Target, the pentacotripeptide-repeat region of a malvid PRORP domain-containing protein: MNVLLQAAPAYSNGVKPDVVTYTILMKALIRVDKFHKVPAVYEEMILSGCTPDRKARAMLRSALRYIKQAVKS

Starting antibody Fv: VH: QVQLQQPGAELVKPGASVKLSCKASGYTLNVFLIHWVKQRPGHGLEWIGEIFLSMGTANYNEKIQKKATLTADKSSSTAFMQLSSLTSEDSAVYYCARIQTVTNHDVWGAGTTVTVSS VL: DILLTQSPAILSVSPGERVSFSCRASQSVGSDLHWYQQRTNGSPRLLIKYASQSVSGIPSRFSGSGSGTDFTLSINSVESEDIANYYCQQDSSLPYTFGSGTKLEIK

The site is largely helical. The heavy chain meets a nonpolar stretch running from target P39 to L47, broken by acidic E43 and E44, and reaches target L64 and V71. The light chain faces target K34, H36 and K37. Numbering is sequential along each chain. All structures and binding outcomes here come from computation, not experiment. Each round edits the template, the best design so far.

Round 1 tries heavy-chain F52Y/R98S. F52 rests against target P39 and L64, while R98 grazes target L47. Predicted affinity decreases. No reliable complex emerges, so contacts cannot show which swap is responsible.

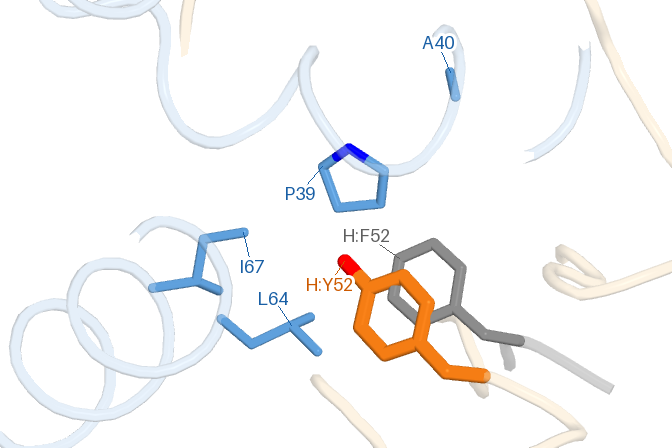
Heavy-chain F52Y near target P39, A40, L64 and I67, with the old side chain gray, the new one orange and target residues blue. Each close-up shows one of several predicted models, with close polar atoms joined by dashes; the discussion ignores those that don't recur across predictions.

Round 2 pairs heavy-chain N59H with light-chain Y50F. N59 skims target I67, and Y50 lies against target L4. Predicted binding is essentially unchanged, and the template stays. H59 meets I67 more fully and F50 keeps L4, suggesting that this contact needs no hydroxyl.

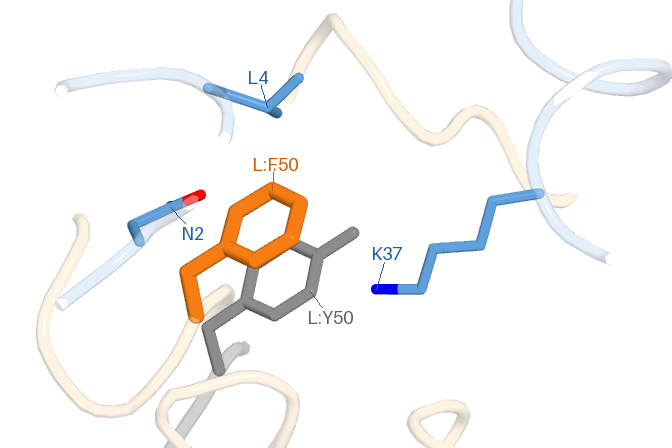
Light-chain Y50F beside target N2, L4 and K37.

Round 3 combines heavy-chain Y27H/Q100N with light-chain D32E. Y27 has no lasting target contact, Q100 touches target E44, and D32 forms salt bridges with target K34 and K37. The result is a better predicted binder and becomes the template. H27 remains free, N100 brushes target A40, and the longer E32 keeps both bridges. These contacts do not explain the gain.

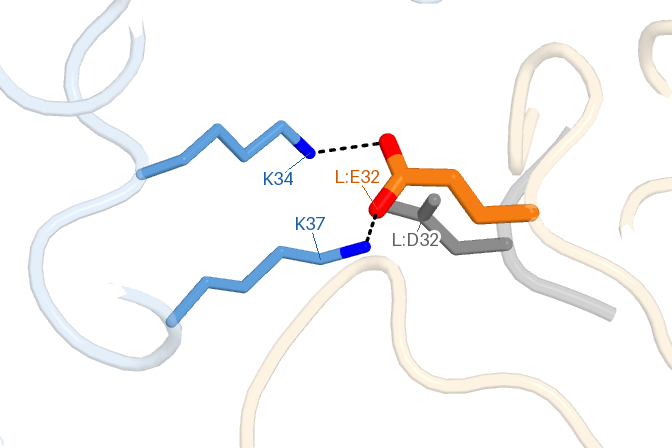
Light-chain D32E with target K34 and K37.

In round 4, the swaps are heavy-chain V102D and light-chain Y50K. V102 sits against target L4 and V41, and Y50 now touches target N2. Predicted affinity decreases sharply, with no dependable placement of the Fv. Burying a carboxylate among nonpolar side chains is probably costly, though K50 may contribute.

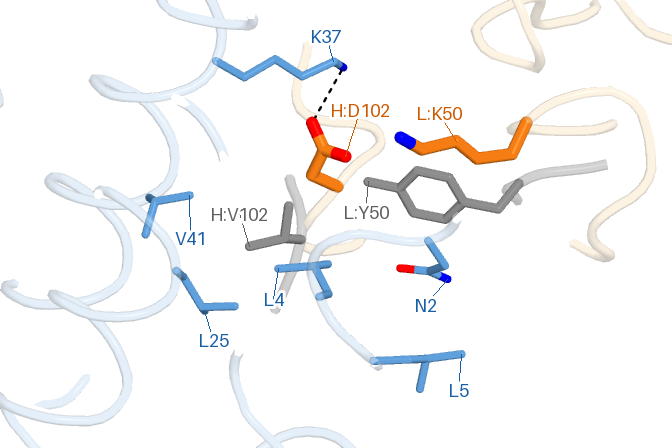
Heavy-chain V102D and light-chain Y50K among target N2, L4, L5, K37 and V41.

Round 5 tests heavy-chain R98K with light-chain Y50R/D91Q. R98 now bridges to target E43 and E44, and Y50 touches target N2. D91 pairs with target K37 and makes a backbone hydrogen bond with target H36. The combination is computed to be unfavorable. K98 bridges only to E43, R50 hardly reaches target M1, and neutral Q91 keeps only the H36 bond. Light-chain E32 also loses target K34, so weaker charge pairing is a plausible cause.

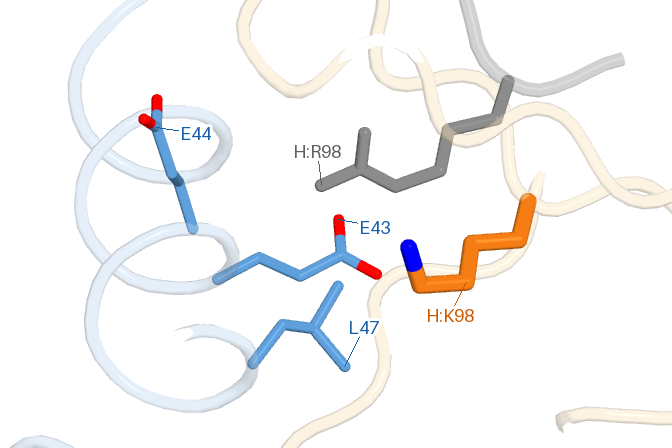
Heavy-chain R98K near target E43, E44 and L47.

Round 6 places isoleucine at two positions, through heavy-chain N100I and light-chain Y50I. N100 brushes target A40, and Y50 contacts target N2. This variant is predicted to bind more weakly. I100 finds no stable partner and I50 only skims target L5, so the added nonpolar surface apparently buys little.

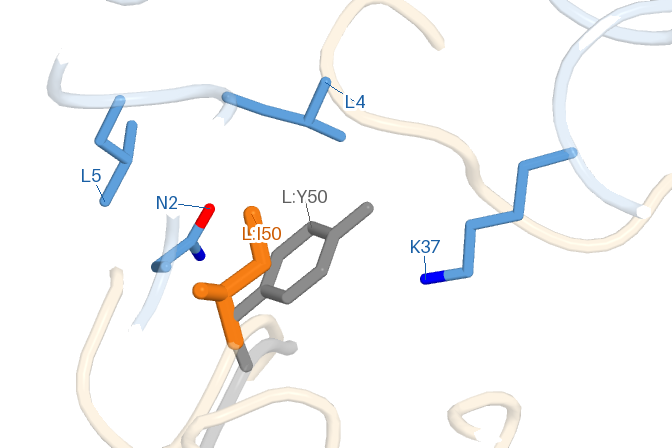
Light-chain Y50I near target N2, L4, L5 and K37.

Light-chain D91N/Y96F is round 7. Both original residues contact target H36, and D91 also pairs with target K37. The design is inferior by the score. Both H36 contacts survive, but N91 cannot form the salt bridge. The missing charge is a likely cause, although the loss of the Y96 hydroxyl is not tested separately.

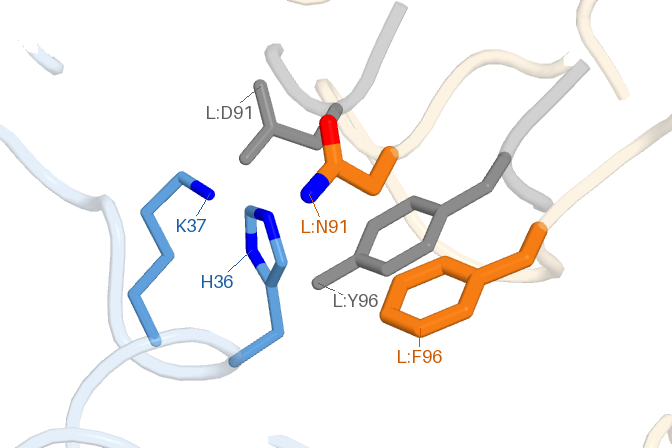
Light-chain D91N/Y96F with target H36 and K37.

Round 8 makes heavy-chain F32L/L53P. F32 touches target E43 and L47 and has a backbone hydrogen bond with E43, while L53 has no regular partner. Predicted affinity increases, and both swaps enter the template. L32 keeps only L47, P53 stays off the target, and heavy-chain R98 fits against E43. Proline may stiffen CDR-H2, or the smaller leucine may leave R98 room, but neither swap is isolated.

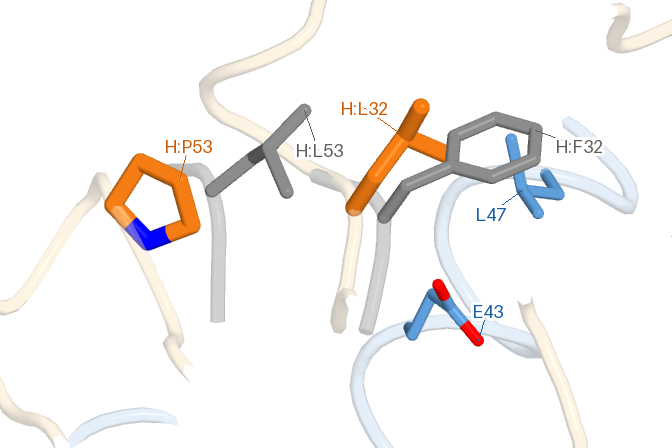
Heavy-chain F32L/L53P with target E43 and L47.

Round 9 turns to light-chain E32S/Y50R. E32 bridges target K34 and K37, and Y50 lightly touches K37. This is a much poorer predicted binder. S32 offers just a hydrogen bond to K37, R50 grazes target M1 and N2, and heavy-chain T103 loses its bond to target E44. Removing an acid and adding a base near two lysines probably spoils the charge match.

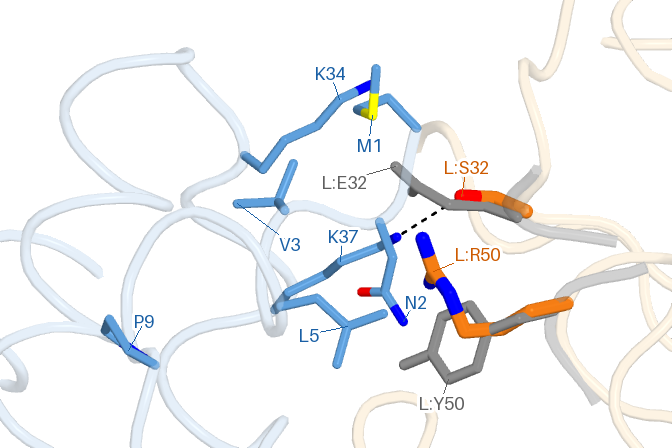
Light-chain E32S/Y50R with target M1, N2, K34 and K37.

For round 10, the swaps are heavy-chain L32H/F52W. L32 contacts target L47, and F52 now nestles against target Y42 and L60. The pair is computed to be strongly unfavorable, and the binding mode is uncertain. Tryptophan may be too bulky here, or histidine too polar beside L47.

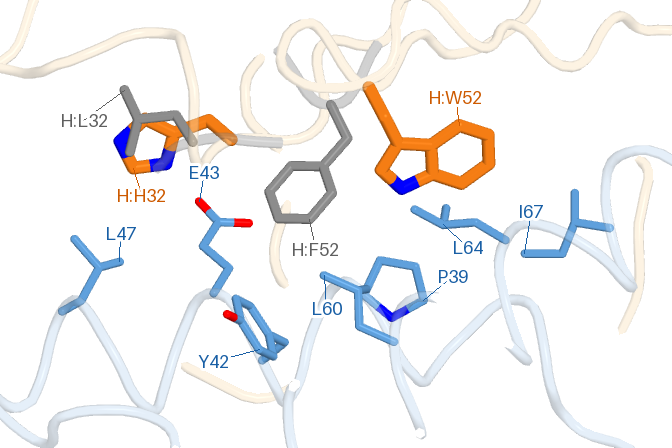
Heavy-chain L32H/F52W among target P39, Y42, L47, L60 and L64.

Round 11 joins heavy-chain L32A/N104K to light-chain D91P. L32 covers target L47, N104 skims target E44, and D91 holds target H36 and K37. Predicted affinity decreases steeply. A32 falls short of L47, K104 finds no partner, and P91 retains only a backbone bond with K37. Heavy-chain H27, R98 and T103 also lose contacts, so the damage may be spread across both chains.

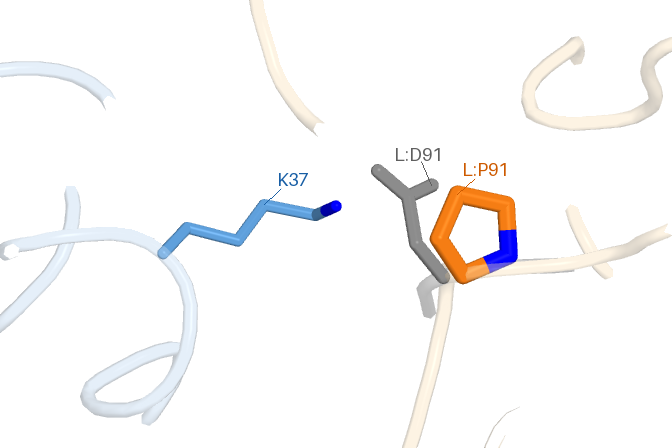
Light-chain D91P beside target K37.

Round 12 tries heavy-chain T103V with light-chain S92H. T103 hydrogen-bonds to target E44, and S92 to target K34 and H36, largely through backbone atoms. The score rates it level with the template, which is kept. V103 still leans on E44 and H92 preserves the bonding pattern, probably because backbone bonds depend little on the side chain.

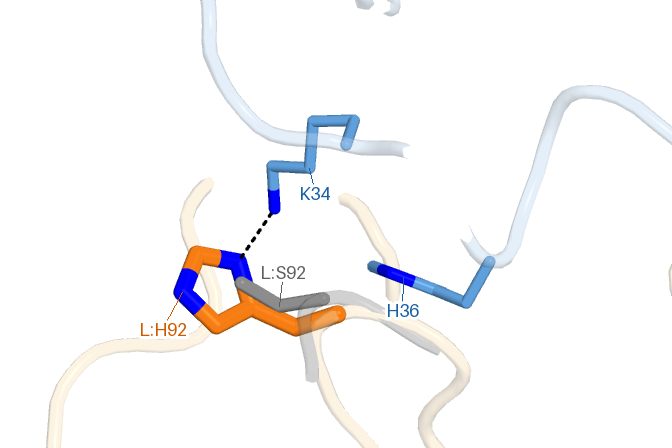
Light-chain S92H with target K34 and H36.

Round 13 brings heavy-chain T57W/A58W, in CDR-H2. T57 only just reaches target L64, and A58 has no persistent contact. The variant is predicted to bind more tightly and takes over as the template. W57 spreads across target L64, I67 and K68 and hydrogen-bonds to the L64 backbone. W58 adds a backbone bond with K68, and heavy-chain E62 regains target V71. Broader coverage of this helix likely explains the gain.

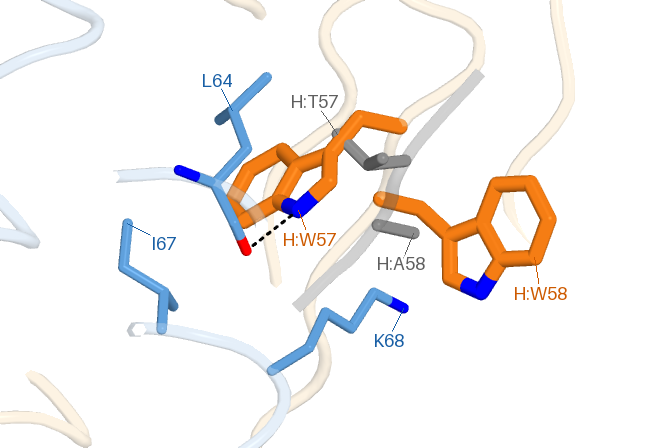
Heavy-chain T57W/A58W with target L64, I67 and K68.

Round 14 couples heavy-chain R98S with light-chain D91E. R98 forms a salt bridge with target E43, as D91 does with target K37. The design is far inferior by the score. S98 makes only a hydrogen bond to E43. E91 keeps its bridge, but neighboring light-chain S92 loses a bond to target K34. Either the shortened heavy-chain residue or the lengthened light-chain acid could upset the fit.

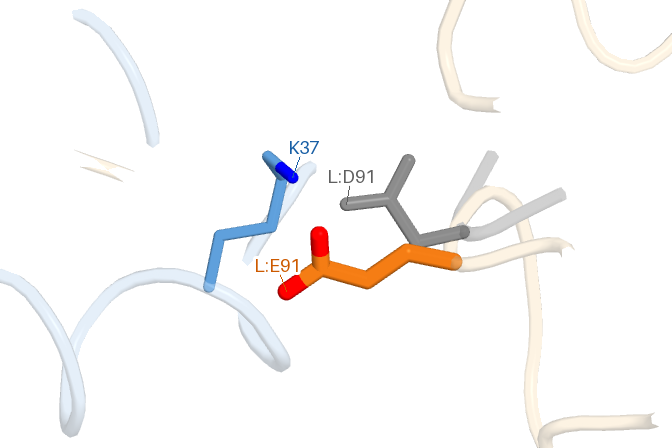
Light-chain D91E beside target K37.

In round 15, heavy-chain R98Q/T101V replaces the arginine paired with target E43 and a threonine that now lacks a stable contact. Predicted affinity holds about steady, and neither swap is kept. Q98 lies along E43 and hydrogen-bonds to it, heavy-chain N100 adds bonds to target A40 and E43, and V101 stays free. Hydrogen bonds can apparently stand in for this salt bridge.

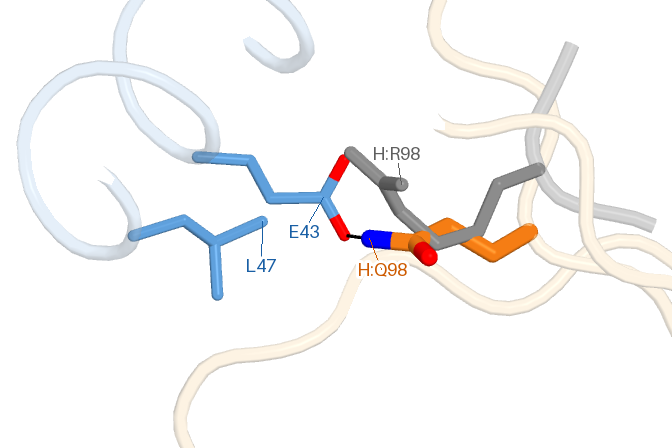
Heavy-chain R98Q near target E43 and L47.

Round 16 restores two starting residues with heavy-chain H27Y and light-chain E32D. H27 now contacts target L47, and E32 bridges target K34 and K37. The computed effect is neutral, leaving the template in place. Y27 keeps L47 and bonds to its backbone, while D32 keeps both bridges. Charge seems to matter more than length at light-chain position 32.

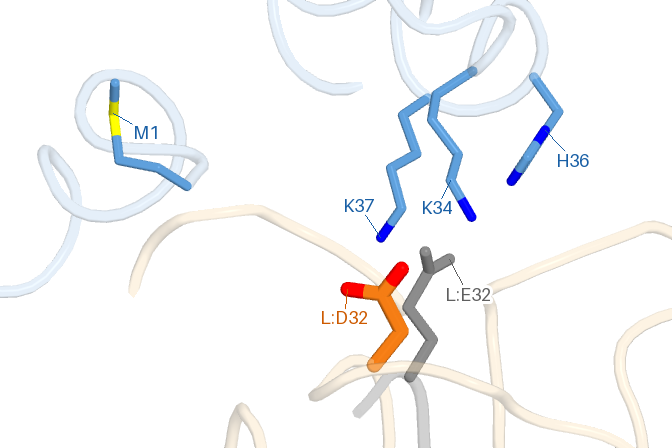
Light-chain E32D with target K34, H36 and K37.

Round 17 tests heavy-chain H27Y/W57S. H27 touches target L47, and W57 spans target L64, I67 and K68. The variant is predicted to bind far more weakly. Y27 keeps L47 and bonds to the backbone of target I46, but S57 reaches only L64. Since H27Y appears tolerated in round 16, losing the tryptophan is the likelier cause.

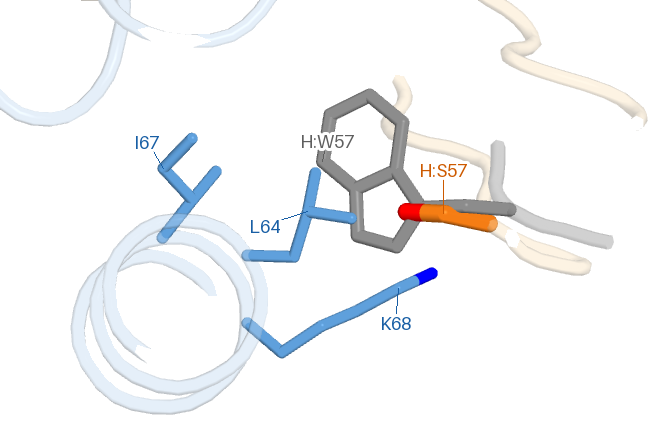
Heavy-chain W57S with target L64, I67 and K68.

The best design is that of round 13, carrying heavy-chain Y27H/F32L/L53P/T57W/A58W/Q100N and light-chain D32E. It is a far better predicted binder than the start, with a confidently modelled interface.

Final Fv: VH: QVQLQQPGAELVKPGASVKLSCKASGHTLNVLLIHWVKQRPGHGLEWIGEIFPSMGWWNYNEKIQKKATLTADKSSSTAFMQLSSLTSEDSAVYYCARINTVTNHDVWGAGTTVTVSS VL: DILLTQSPAILSVSPGERVSFSCRASQSVGSELHWYQQRTNGSPRLLIKYASQSVSGIPSRFSGSGSGTDFTLSINSVESEDIANYYCQQDSSLPYTFGSGTKLEIK

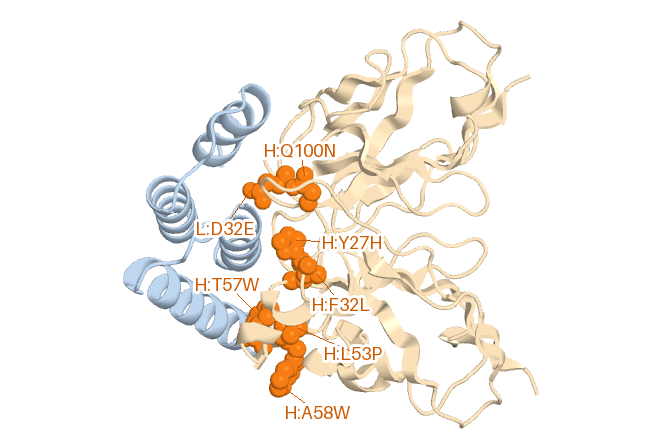
The final complex, with the target pale blue, the binder pale orange and side chains that differ from the start as orange spheres.

On the heavy chain, the predictions favor tryptophan at 57, accompanied by W58, over target L64, I67 and K68. They favor keeping nonpolar contacts from L32 to target L47, from F52 to target P39, Y42 and L60, and from V102 to target L4 and V41. At heavy-chain 98, a long side chain such as arginine or glutamine suits target E43.

On the light chain, they favor either acid at 32 and aspartate at 91, facing target K34 and K37, with an aromatic ring at 50. Light-chain 92 and heavy-chain 103 appear more forgiving.

The predictions disfavor removing the light-chain acids or placing a base at light-chain 50. On the heavy chain, they disfavor enlarging F52, charging V102, and serine at 57 or 98. These warnings come from combined swaps, so each points to a likely cause that is not tested alone.